User: The target is interferon regulatory factor 1, a DNA-binding transcription factor, from Osteoglossocephalai. Where does this 88-residue minibinder sit on it?

Target, possibly a single domain: MPSSRTRLRPWLEQKIESKSIPGLTWVDKGNKMFAIPWKHAARHGWEMDTDARIFMQWAVHTGKFKPGVTEPDPKTWKANFRSALNSLPDIKQVKDKSINKGSQAIRVYRMLEEVPKKKGTQPCLCSSF

Starting binder: QELFDAGDEPFLIEDSEGVEYELTASDLEDSDEILDLIEQFDPEIQRRIALFFLRIIDRLQKRGKISPSIYKRLHDMMMKVYERAKAQ

Folding the sequences together gives this model.
Amino acid sequence: MPSSRTRLRPWLEQKIESKSIPGLTWVDKGNKMFAIPWKHAARHGWEMDTDARIFMQWAVHTGKFKPGVTEPDPKTWKANFRSALNSLPDIKQVKDKSINKGSQAIRVYRMLEEVPKKKGTQPCLCSSF
Amino acid sequence: QELFDAGDEPFLIEDSEGVEYELTASDLEDSDEILDLIEQFDPEIQRRIALFFLRIIDRLQKRGKISPSIYKRLHDMMMKVYERAKAQ
């Protein structure tokens, strides 16, 4: 079962800083631009353990996947992660830096500044401007 | 998932670098990902992929496996890919 869960943006920052997922890295830390591996599962050589790792870890974190209990479903993991990411007003894709080459596919995103919260207001899941 | 049943044969293609892909009906379950993939190929291959999925979409409808609204969405999506690639 998932514990009290960190929201997507701070969760991503933690994963990037920990360097625990190959290919998930700052590409311009000063501008908070980072890359996510994004290889399509139909591609020969695609491996769930590496190519779906960030999506799996998000699914575990959110309680949608329990290793050894529920069946792996990397397509659903990726779709759910993409939907969660697209719902954030303070993270945007940088399309002109994303690479669509066959063997090396990444998406680049930029983290925008969070809006400071008023005292006593509960932080929202995603910060806007 | 089970809606896009594995009774269909896979479609094998290569990109211009010789990398192999194996496409199945289940790839229609995530339209954003399949459209992104299709864009990586030359127009001739894009057209062949669209025809493969159009045949699957028609078969799913005839078997009652997808609703009329899902059929229209998927069919319109693949027809746009096909027509755009054909115009090249």

Model: On a largely basic site: target loop residues W38, H40, A42 to H44 and N100 to S103, helical residues K75, K78, A79 and R82, and strand residue R107. All structures and binding outcomes here are computer predictions, not measurements.

User: The start is our working design. How does the binder mutant S26E/E33I fare?

Model: S26 grazes target K75, while E33, in helix 2, hydrogen-bonds to target W38 and forms salt bridges with K78 and R82. The mutant ranks far worse, with no reliable pose. Losing the acid at 33 is a plausible cause, though neither edit is isolated.

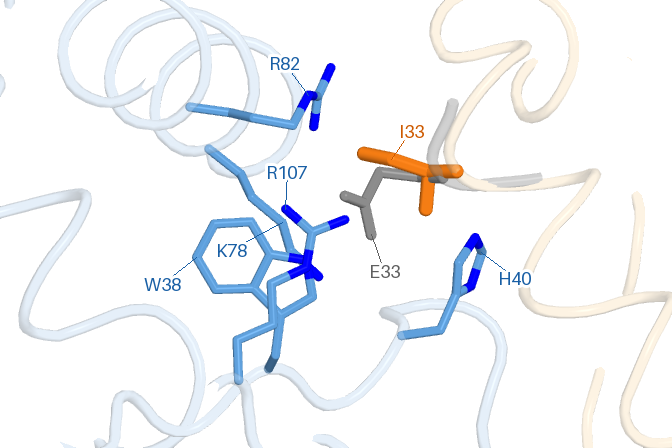
E33I overlaid on the earlier pose near target W38, K78 and R82, with the old side chain gray, the new orange and target residues blue. In every panel, a dashed line is a polar contact in that particular model; the discussion ignores those that don't recur across predictions.

User: What about Y21R/L23F, in strand 2?

Model: Y21 rests against target A42 and R43, and L23 brushes A42. This pair ranks far lower and cannot be placed with confidence. Arginine may be repelled by target R43, or phenylalanine may fit poorly.

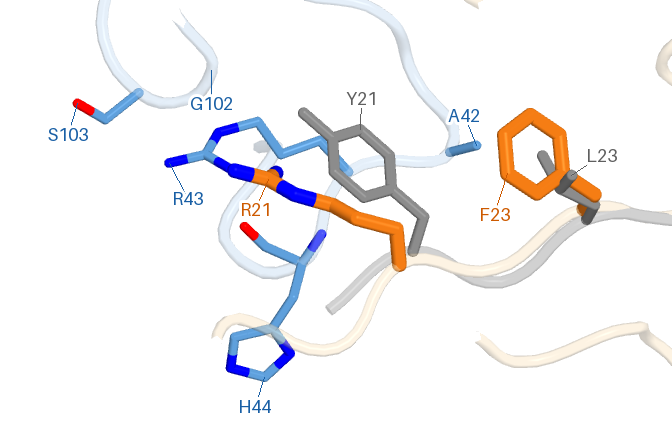
Y21R/L23F overlaid on the earlier pose near target A42, R43 and H44.

User: And E20D/D30A?

Model: E20 pairs backbone to backbone with target H44, and loop residue D30 forms a salt bridge with target R82. Predicted affinity falls sharply, leaving the pose uncertain. Alanine cannot keep that bridge, which may contribute.

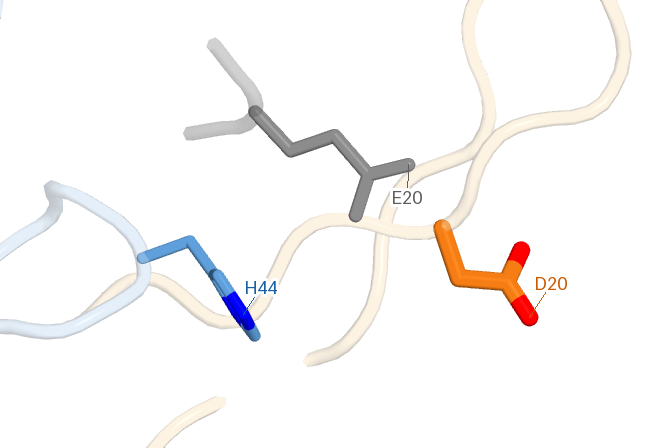
E20D overlaid on the earlier pose beside target H44.

User: What does D15E/D32E do?

Model: D15, in strand 1, just reaches target G102; D32, in helix 2, pairs with target R82. The mutant ranks far worse and has no dependable pose. Both charges are preserved, so side-chain length may matter.

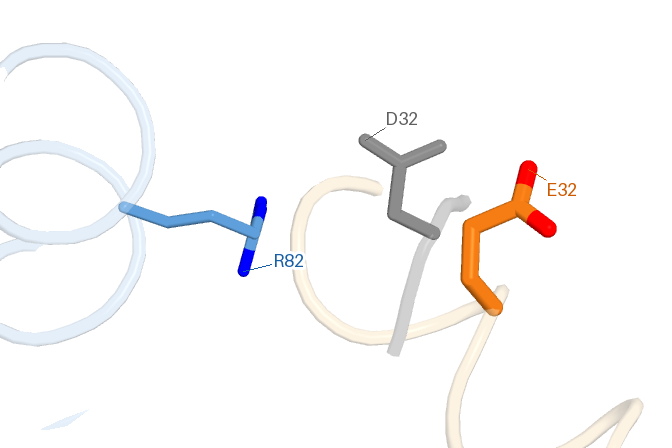
D32E overlaid on the earlier pose beside target R82.

User: How about S26W/Q40L?

Model: S26 lightly touches target K75, and binder Q40 lies against target N100. The result ranks lower, without a trustworthy pose. Hydrophobic replacements may suit these polar neighbours poorly.

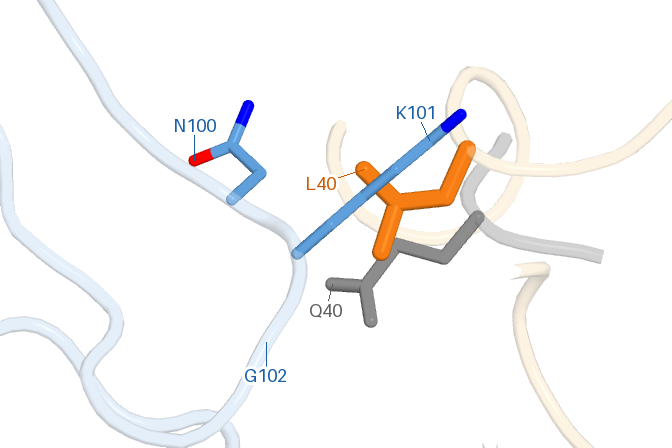
Q40L with target N100, K101 and G102.

User: And D30E alone?

Model: D30 makes the loop's salt bridge to target R82. Predicted affinity falls, and the placement is unclear. Since the edit adds just one methylene, the position probably depends on geometry as well as charge.

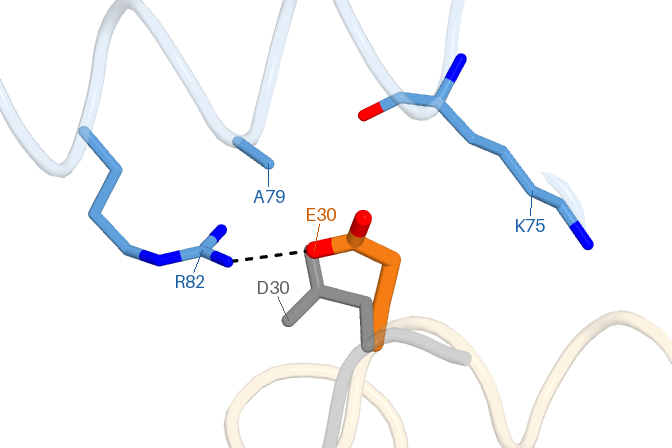
D30E with target K75, A79 and R82.

User: What happens with D30L/L37Q?

Model: D30 pairs with target R82, while L37, in helix 2, leans on target H40. This ranks far worse, and no convincing pose emerges. Giving up a salt bridge and a hydrophobic contact could each cost something.

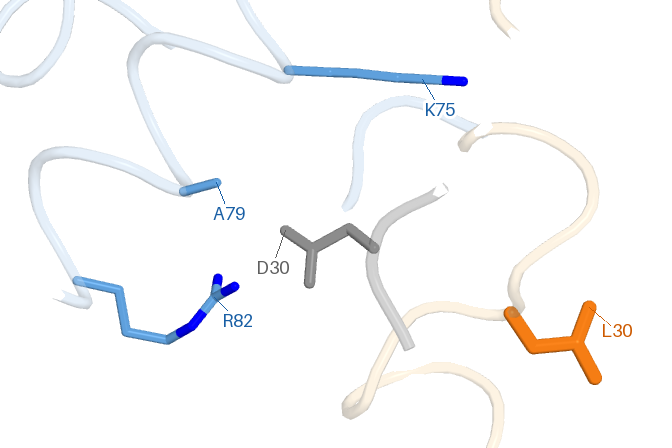
D30L overlaid on the earlier pose near target K75, A79 and R82.

User: What about E33D/Q40S?

Model: E33 engages target W38, K78 and R82, and Q40 touches target N100. The mutant ranks better and becomes the working design. D33 keeps those partners and adds target H40, while S40 gains a backbone hydrogen bond with target K101. Binder E17 and V19 now reach target S103, and Y21 hydrogen-bonds to target G102's backbone, though D32 loses its salt bridge. Shorter side chains may let the binder settle closer, but neither edit can take sole credit.

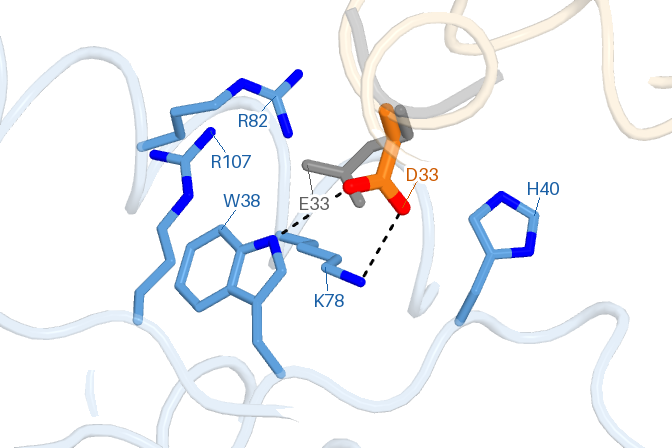
E33D with target W38, H40, K78 and R82.

User: And V19G?

Model: V19, in strand 2, sits against target R43, G102 and S103. Predicted affinity rises, so the edit is carried forward. Glycine hardly contacts R43, but binder D15 and E17 both form salt bridges with it, and E20 adds a hydrogen bond to target H44. Removing valine probably clears room for the acids to meet the arginine.

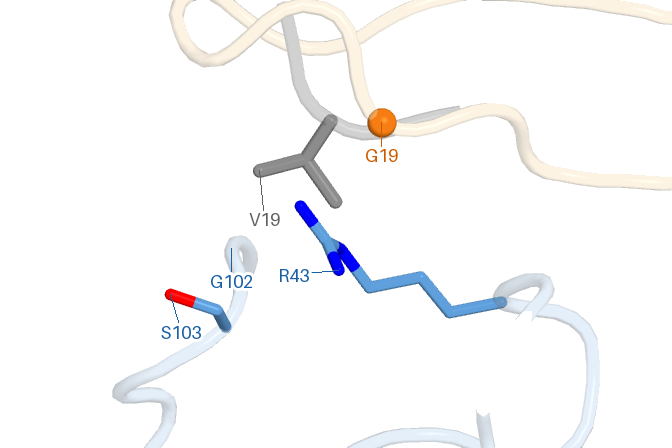
V19G with target R43, G102 and S103.

User: How does L23Q/D33G fare?

Model: L23 skims target A42; D33 contacts target W38 and H40 and pairs with K78. The mutant ranks far lower, its pose unresolved. Glycine removes the carboxylate and may weaken helix 2, although L23Q could also contribute.

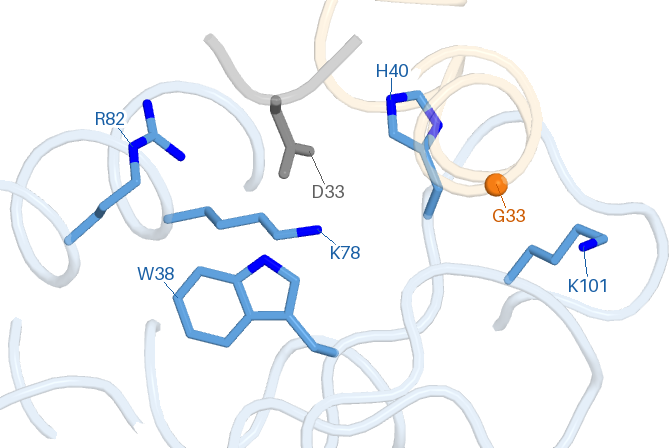
D33G overlaid on the earlier pose near target W38, H40 and K78.

User: What about G19S/E29D?

Model: G19 scarcely meets target R43, and E29, in helix 1, forms a salt bridge with target K75. Predicted affinity falls steeply. S19 hydrogen-bonds to R43, but binder D15 and E17 lose their bridges to it, and E17 releases target S103. D29 has no steady contact, with binder D27 taking over K75. Serine may obstruct the network that glycine permits, though its effect is not isolated.

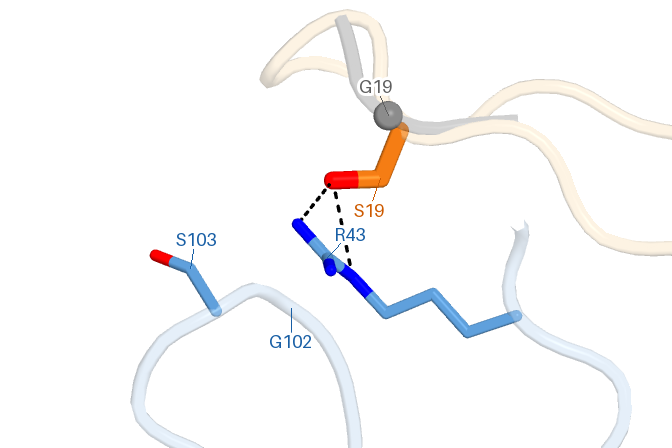
G19S with target R43, G102 and S103.

User: And E20V/I34L?

Model: E20 lies against target H44, with backbone pairing and an additional hydrogen bond; I34, in helix 2, grazes target H40. This ranks higher and becomes the working design. V20 keeps the pairing and packing without the extra bond, and L34 remains marginal. The contacts do not explain the gain; perhaps valine suits the strand and leucine the helix.

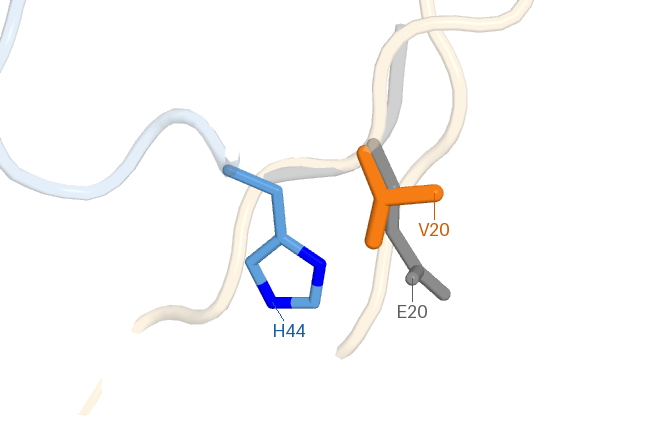
E20V beside target H44.

User: What does Y21S/E29S do?

Model: Y21 spans target A42, R43 and K101 and hydrogen-bonds to G102's backbone, while E29 now only brushes target K75. The mutant ranks worse. S21 hydrogen-bonds to R43, S29 has no lasting contact, and the binder shifts. Its D15 and E17 gain bonds to target H44, but V20 loses its pairing there. The aromatic ring probably helps hold the strand in position.

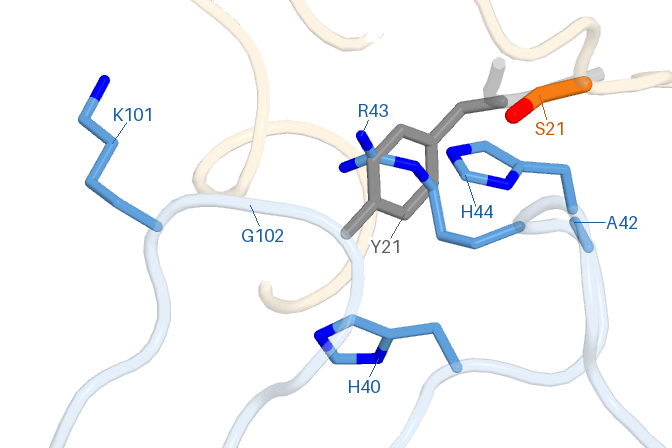
Y21S with target A42, R43, K101 and G102.

User: How about E29V/S31P?

Model: E29 grazes target K75, and S31, in helix 2, has no consistent partner. The ranking is essentially unchanged, so the working design stays. V29 rests on K75 and binder D27 bridges to it, while S26 loses its backbone bond there; P31 makes no steady contact. Gains and losses may cancel.

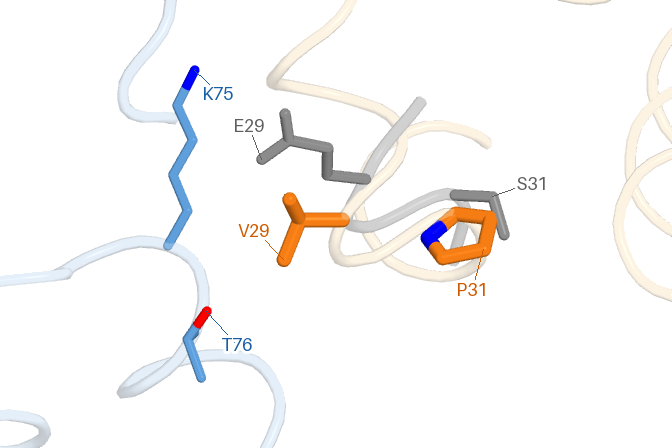
E29V/S31P with target K75 and T76.

User: And S31P/D32Q?

Model: S31 lacks a steady contact, and D32 now barely reaches target R82. Predicted affinity holds about level, and neither edit is kept. Both replacements remain peripheral, suggesting that the charge at 32 is dispensable in this design.

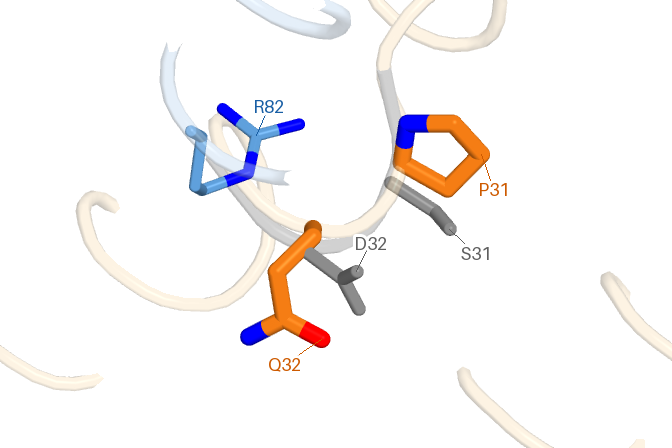
S31P/D32Q with target R82.

User: What about V20L/D32Y?

Model: V20 pairs with target H44's backbone and lies against that residue; D32 skims target R82. This ranks about the same, leaving the working design in place. L20 preserves both contacts, and Y32 hardly engages. Backbone pairing probably tolerates either hydrophobic side chain.

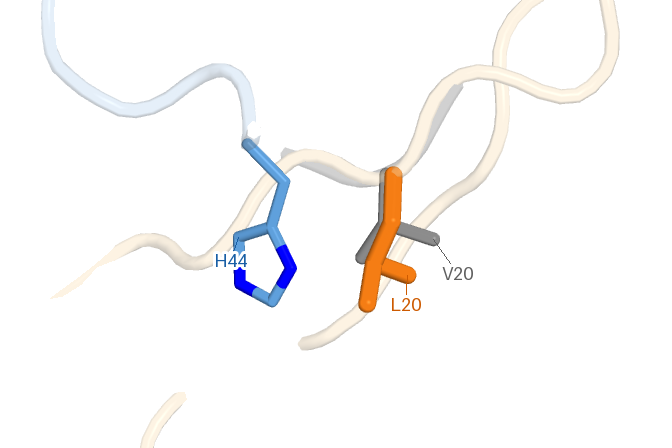
V20L beside target H44.

User: And L37Q alone?

Model: L37 nestles against target H40 and K101. The mutant ranks far worse. Q37 still touches H40 and hydrogen-bonds to target N100's backbone, but no longer packs against K101. Binder D33 also loses its contact with H40, and E17 with target G102. The new bond apparently cannot replace leucine's nonpolar fit against the histidine ring and lysine's carbon chain.

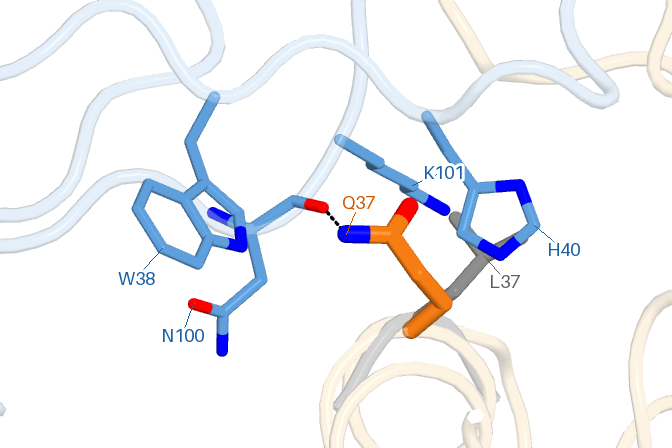
L37Q with target H40, N100 and K101.

User: Which design is best overall?

Model: The one carrying V19G/E20V/E33D/I34L/Q40S. It ranks far better than the start, with a confidently predicted interface.

Final binder: QELFDAGDEPFLIEDSEGGVYELTASDLEDSDDLLDLIESFDPEIQRRIALFFLRIIDRLQKRGKISPSIYKRLHDMMMKVYERAKAQ

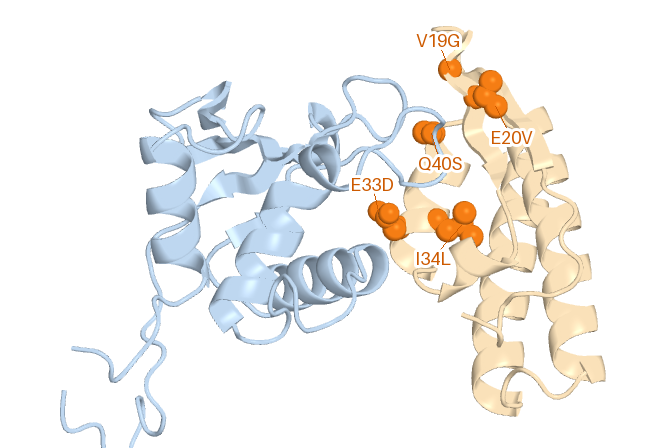
The final complex, with the target pale blue, the binder pale orange and side chains that differ from the start as orange spheres.

User: What does this target want from a binder?

Model: The predictions favor well-placed acids facing its basic residues: binder D15 and E17 at target R43, D30 at target R82, D33 at target K78 and W38, and D36, never edited, at target R107. Aspartate is preferred over glutamate at 30, and glycine at 19 seems to leave room for salt bridges.

They also favor a strand whose positions 20 and 22 pair with the backbone of target H44 and A42, with valine or leucine at 20. Binder Y21 supplies aromatic packing, L37 a hydrophobic contact, and the small S40 lies beside target N100 and K101. Binder positions 29, 31 and 32 tolerate some change in the final design.

The clearest things to avoid are glutamine at 37 and a longer acid at 30. Paired edits also argue, less directly, against adding a side chain at 19, removing the ring at 21, or stripping the charge from 30 or 33.